The starting design is a 73-residue minibinder that lays its first strand against a strand of hydrogenase 3 maturation protease from Clostridiaceae.

Target sequence: MAVKVISIGNILMGDDGVGIRVGERIKDYLEDRNIEFITGETDFQYCASKIQPGDFLFILDAAITGREPGDITVIPIENYIYKGNLYSQHGCSLITLINLYKKEVKGYIIAIEVEEIKFSLELSSLLQSKLNNITKEIIEIIKEVSKCNNL

Starting design: GPEPPLVGFFRSEASAIQQAEEYEGARVVSMERIAVEDDDDPESDVYTERYLVRADNGEAVIVWIRRPDSDRN

Modelled complex:
Amino acid sequence: MAVKVISIGNILMGDDGVGIRVGERIKDYLEDRNIEFITGETDFQYCASKIQPGDFLFILDAAITGREPGDITVIPIENYIYKGNLYSQHGCSLITLINLYKKEVKGYIIAIEVEEIKFSLELSSLLQSKLNNITKEIIEIIKEVSKCNNL
Amino acid sequence: GPEPPLVGFFRSEASAIQQAEEYEGARVVSMERIAVEDDDDPESDVYTERYLVRADNGEAVIVWIRRPDSDRN
């Protein structure tokens, strides 16, 4: 069993890349804790190839749910399909592929509410201004979930 | 036994309640503050509250809310 953080999203589409941008900021923190960091972007086949049955995953992605930009929704992977409103822009695609390959995993989708998705190599000004706090909050979530799951 | 799941980190009670209701498919009937956590940076102007949120189906979730220090009463 390994713990992995997978960041997904399209960095060419502004806030849709927020999971990637947070991942870039926390990867050294993760490496110090023996948590493998995978920058997946929208290559879900590549992401699936890095996953083994029994892994514990944190999937970082963007959300569009009408909440406050920077809000973070935490959704268990195993509950995503059965309880779910779709919160994650790309999480359904990745989880579908993992299930197709029969890679039984546990973990969470961590979806970051965006302001806007448009062609841009940069986050919106609003989301950029919140990025330091979002990064700290993601680390806090990973720490809490890891503790609760004895990781 | 199973602990209530953490379902998000929000800037407002309204967003937290919305997520709790969507997660459970039921109406929220209570929010209990179970912890207050200060930021490690002493010059920070925010803090975090942790809530236990119960729905009318008997289930519960945990939400975290980031607050500006001006809301601290």

Binder V7 and F9 pair through backbone hydrogen bonds with target V74 and I72. On one side, binder helix 1 meets target R67, D71 and Y87. On the other, binder strands 3 and 4 face the target helix carrying E137, E140, I141 and E144. All structures and binding effects here are computed, not measured. Each mutant is compared with the reference, the best design so far.

F9→R with S15→N is predicted to impair binding severely. In the reference, F9 lies against target I72, E137 and I141, and S15 in helix 1 hydrogen-bonds to target D71. The mutant cannot be placed reliably, so neither mutation can be singled out.

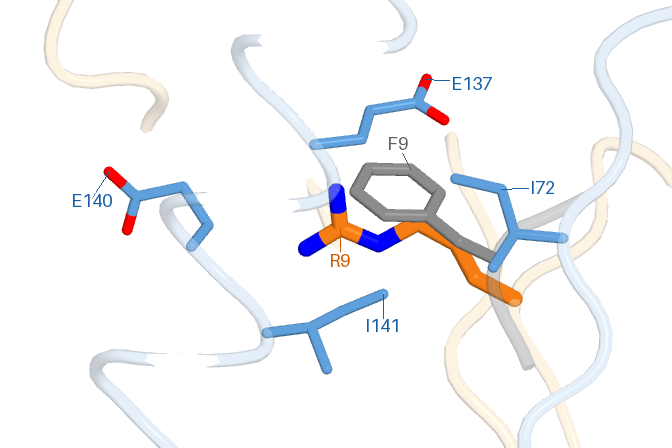
F9→R near target I72, E137 and I141, with the old side chain gray, the new one orange and target residues blue. Here and below, any dashes link polar atoms that lie close in one sampled model; the text goes by what most predictions agree on, which may be fewer bonds.

R11→P with T48→S is predicted to destabilize the complex greatly. Loop residue R11 forms a salt bridge with target E137 and a backbone hydrogen bond to target D71, while T48 in strand 3 has no lasting contact. The new pose is uncertain, but proline lacks both the charge and the backbone NH, a plausible cause.

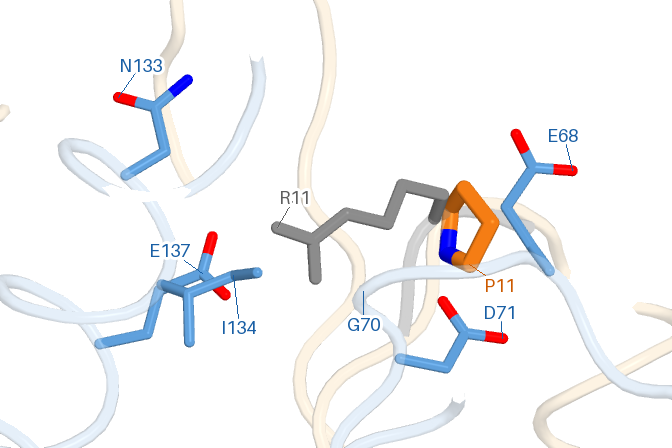
R11→P overlaid on the reference pose, with target G70, D71 and E137.

For Q19→W with R50→K, the predicted effect is negative. Q19 in helix 1 hydrogen-bonds to target R67, and R50 in strand 3 pairs with target E144. Without a dependable pose, the bulky ring and the shorter cation both remain suspects.

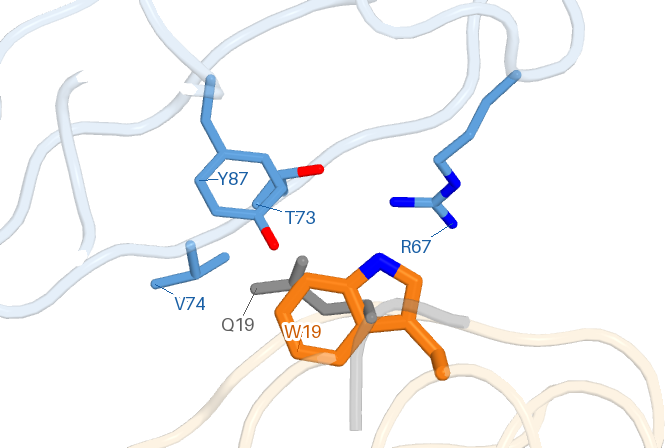
Q19→W beside target R67, T73 and Y87.

F9→W with Q18→R is inferior by the score. Tryptophan enlarges a side chain on the pairing strand, and arginine puts positive charge where helix residue Q18 touches target R67. Crowding or repulsion could contribute, though the placement is unresolved.

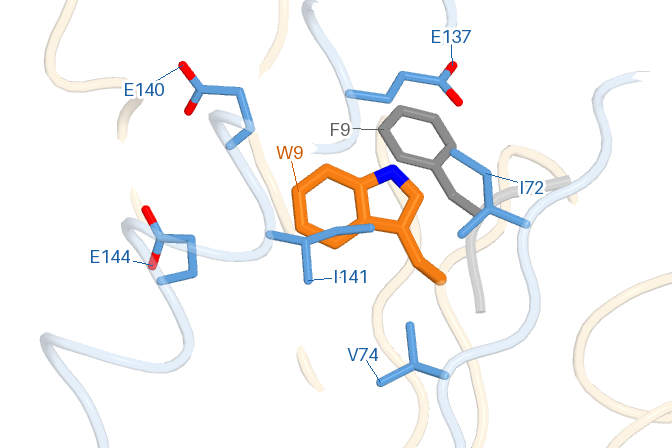
F9→W among target I72, V74, E137 and I141.

F9→N with Q18→E is predicted to weaken binding. Asparagine removes the ring beside target I72 and I141, while glutamate could in principle complement target R67. No trustworthy pose emerges to explain the result.

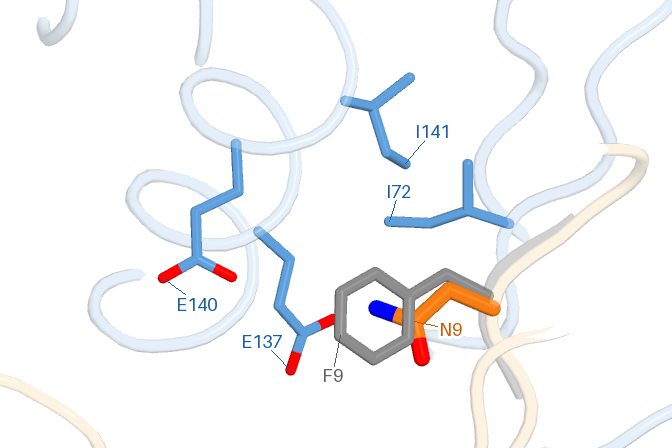
F9→N facing target I72, E137 and I141.

R66→T is predicted to improve binding and becomes the reference. On strand 4, a salt bridge to target E137 gives way to a hydrogen bond. Binder L6 gains contact with target E144, while binder R50 loses its bridge to that residue. A short, β-branched side chain may suit this strand better than flexible arginine.

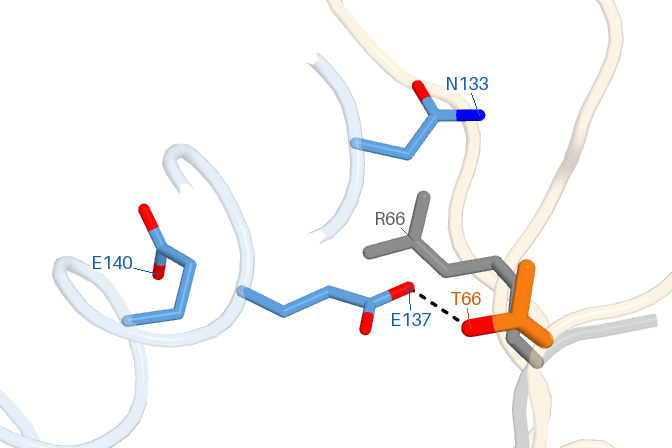
R66→T opposite target N133, E137 and E140.

D39→P leaves predicted binding about the same and is not kept. This binder loop loses a salt bridge to target K136, and proline makes no lasting contact instead, so the bridge seems to contribute little.

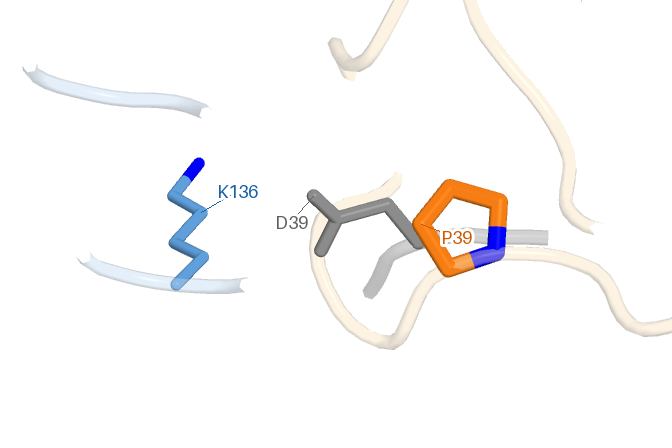
D39→P with target K136.

Q19→K with E22→H is predicted to weaken binding sharply. Both original helix residues engage target R67, E22 through a salt bridge, and E22 also hydrogen-bonds to target Y87. The mutant's position is unclear, but removing an acid and adding a cation beside arginine is probably unfavorable.

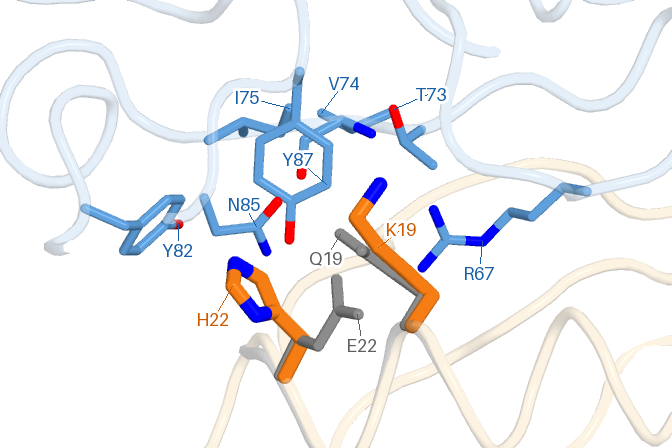
Q19→K and E22→H overlaid on the reference pose, with target R67, T73 and Y87.

F9→S is predicted to strengthen binding greatly and joins T66 in the reference. Serine keeps the backbone pairing with target I72 and trades the ring's packing for a hydrogen bond to target E137. Binder Q18 and D45 gain hydrogen bonds to target R67 and N133, respectively. A small hydroxyl may fit beside the acid better than a ring does. The earlier polar replacements here were larger, had partner mutations and retained R66, so they are not clean comparisons.

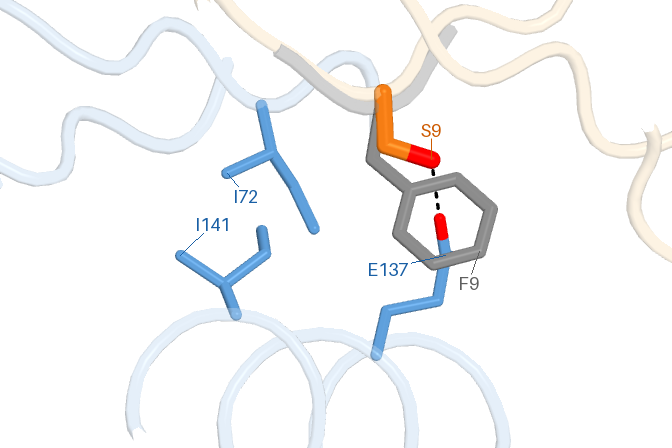
F9→S beside target I72, E137 and I141.

For G8→Y with R11→K, the predicted effect is strongly negative. G8 in strand 1 only grazes target I72, T73 and V74, where a ring may lack room. Lysine keeps the charge of R11 but may not reproduce its hydrogen bond to the target G70 backbone. There is no reliable pose to test either idea.

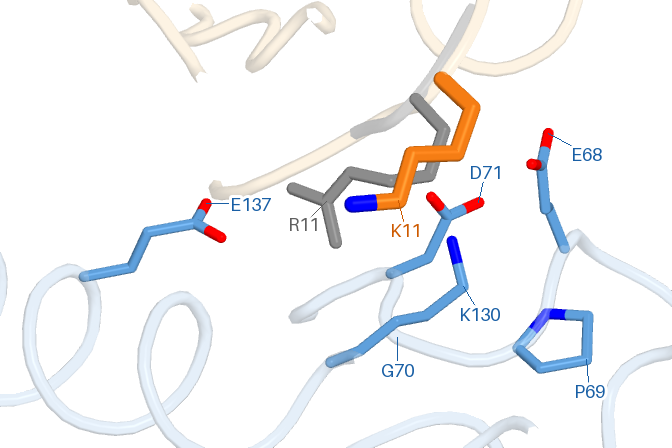
R11→K overlaid on the reference pose, with target E68, G70, D71 and E137.

V46→T with W64→F is predicted to impair binding. W64 on strand 4 spans target E140, I141 and E144, whereas phenylalanine reaches only I141. On strand 3, position 46 loses most of its contact with target N133. Both mutations reduce coverage of the target helix, which may explain the decline.

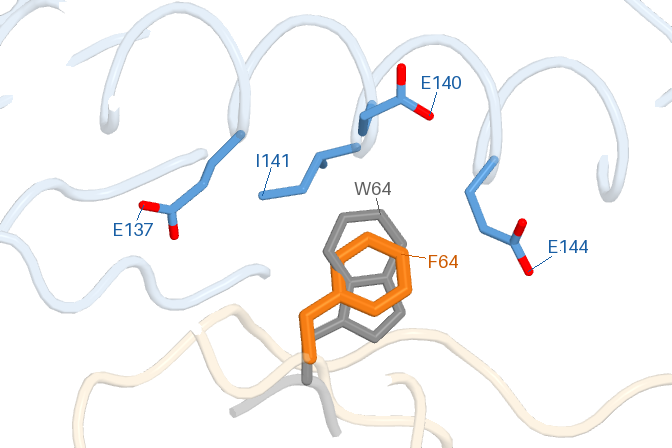
W64→F against target E140, I141 and E144.

G8→F with T66→N is far inferior by the score. A ring again replaces glycine in the pairing strand, and the hydroxyl that bonds to target E137 is removed. The pose is unresolved; crowding at position 8 would fit both aromatic mutants, though neither isolates it.

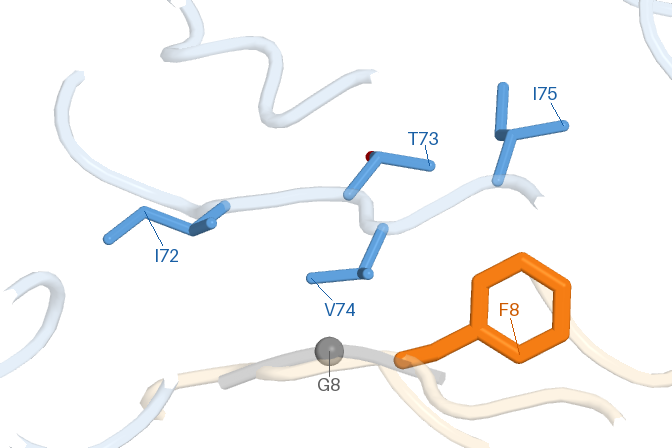
G8→F along target I72, T73 and V74.

F10→R is predicted to destabilize the complex markedly. F10 in strand 1 rests on target D71. The mutant has no dependable placement, but the nearby target R67 may make a cation unwelcome.

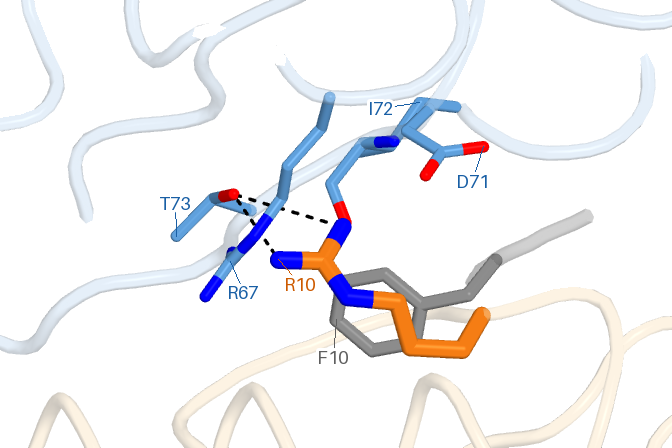
F10→R near target R67, D71 and T73.

E3→P with Q19→A is predicted to stabilize the complex, and both are carried forward. In the N-terminal loop, proline settles against target C148, which glutamate only brushes. Alanine gives up the hydrogen bond to target R67 and the contact with target T73, so these appear dispensable. Either mutation could supply the gain.

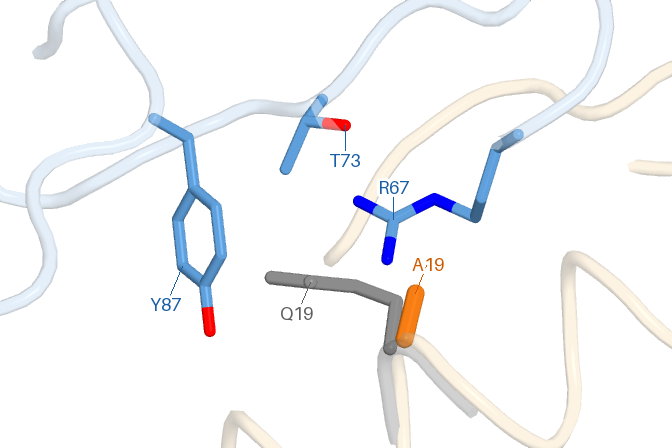
Q19→A beside target R67, T73 and Y87.

V7→I has an essentially neutral predicted effect, and the reference stands. The loop keeps its backbone bond to target V74. Added contacts, from binder L6 to target E144 and binder D39 to target K136, bring no clear benefit.

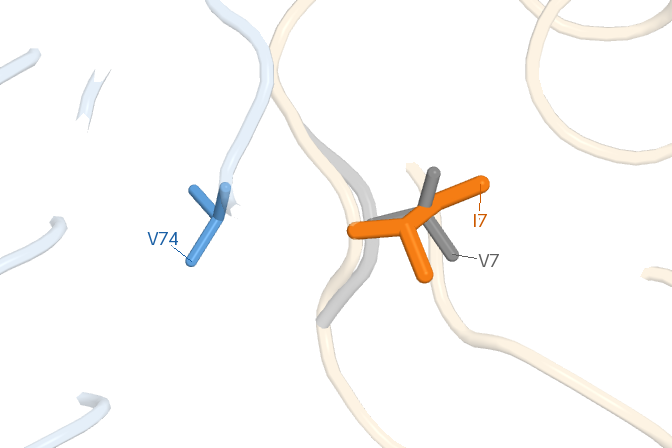
V7→I with target V74.

V7→Y is predicted to impair binding greatly. Tyrosine preserves the backbone bond to target V74, touches target T73 and hydrogen-bonds to target Y87. These contacts do not explain the loss.

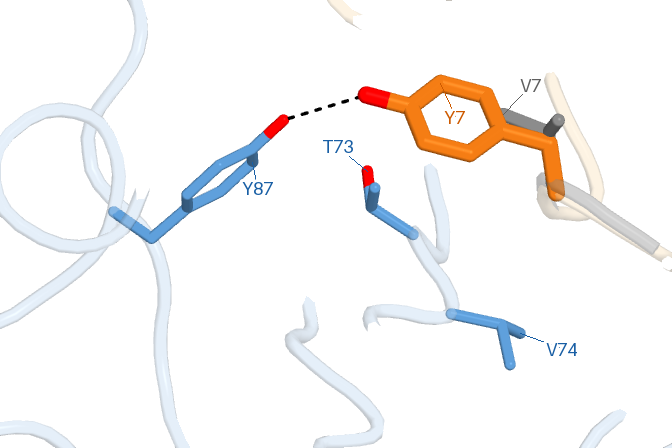
V7→Y among target T73, V74 and Y87.

F10→R, now in the reference carrying P3 and A19, is again far inferior by the score. Arginine retains the contact with target D71 and hydrogen-bonds to target T73 and the I72 backbone. However, it lies close to target R67, which loses its contact with binder Q18. Charge repulsion plausibly outweighs the new bonds.

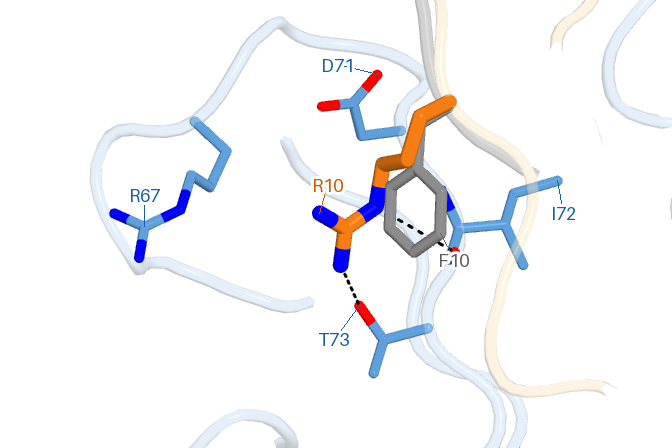
F10→R with target R67, D71, I72 and T73.

V7→L with R50→N is predicted to weaken binding. Leucine keeps the backbone bond to target V74, while asparagine loses the salt bridge to target E144 that R50 makes in this reference. That loss may matter, but R66→T sheds the same bridge while improving the prediction, so leucine may share responsibility.

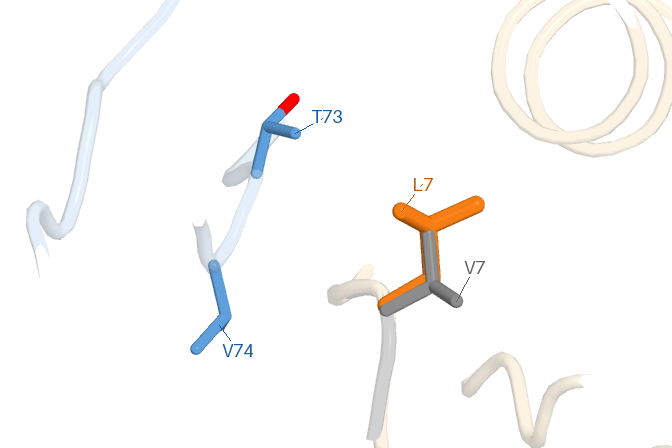
V7→L beside target T73 and V74.

The best design overall carries E3→P, F9→S, Q19→A and R66→T. It is predicted to bind far better than the start, with a confidently modelled interface.

Final sequence: GPPPPLVGSFRSEASAIQAAEEYEGARVVSMERIAVEDDDDPESDVYTERYLVRADNGEAVIVWITRPDSDRN

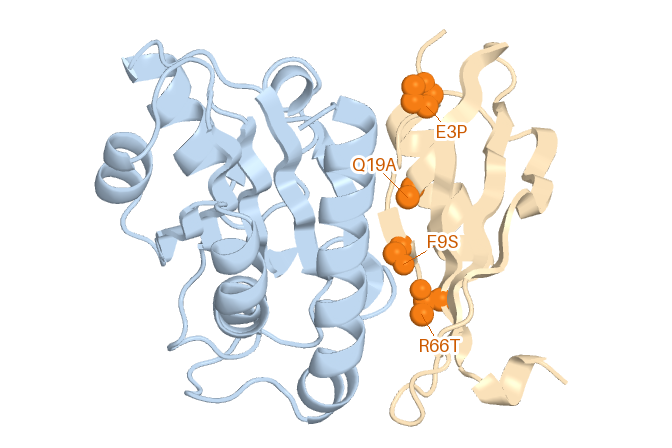
The final complex, with the target pale blue, the binder pale orange and side chains that differ from the start as orange spheres.

The predictions favor a binder that pairs its backbone with target V74 and I72 through positions 7 and 9, with valine or isoleucine at 7, probably glycine at 8, and phenylalanine at 10. Target E137 is best served by small hydroxyl side chains at binder 9 and 66, alongside the salt bridge from R11. Paired mutants suggest, less firmly, keeping arginine at 11 and 50, a broad tryptophan at 64 across the target helix, and an acid at 22 facing target R67. Proline at 3 and alanine at 19 are favored together. The predictions argue against aromatic bulk at binder 7 or 8, proline at 11, and added positive charge near target R67, even where a larger side chain offers extra hydrogen bonds.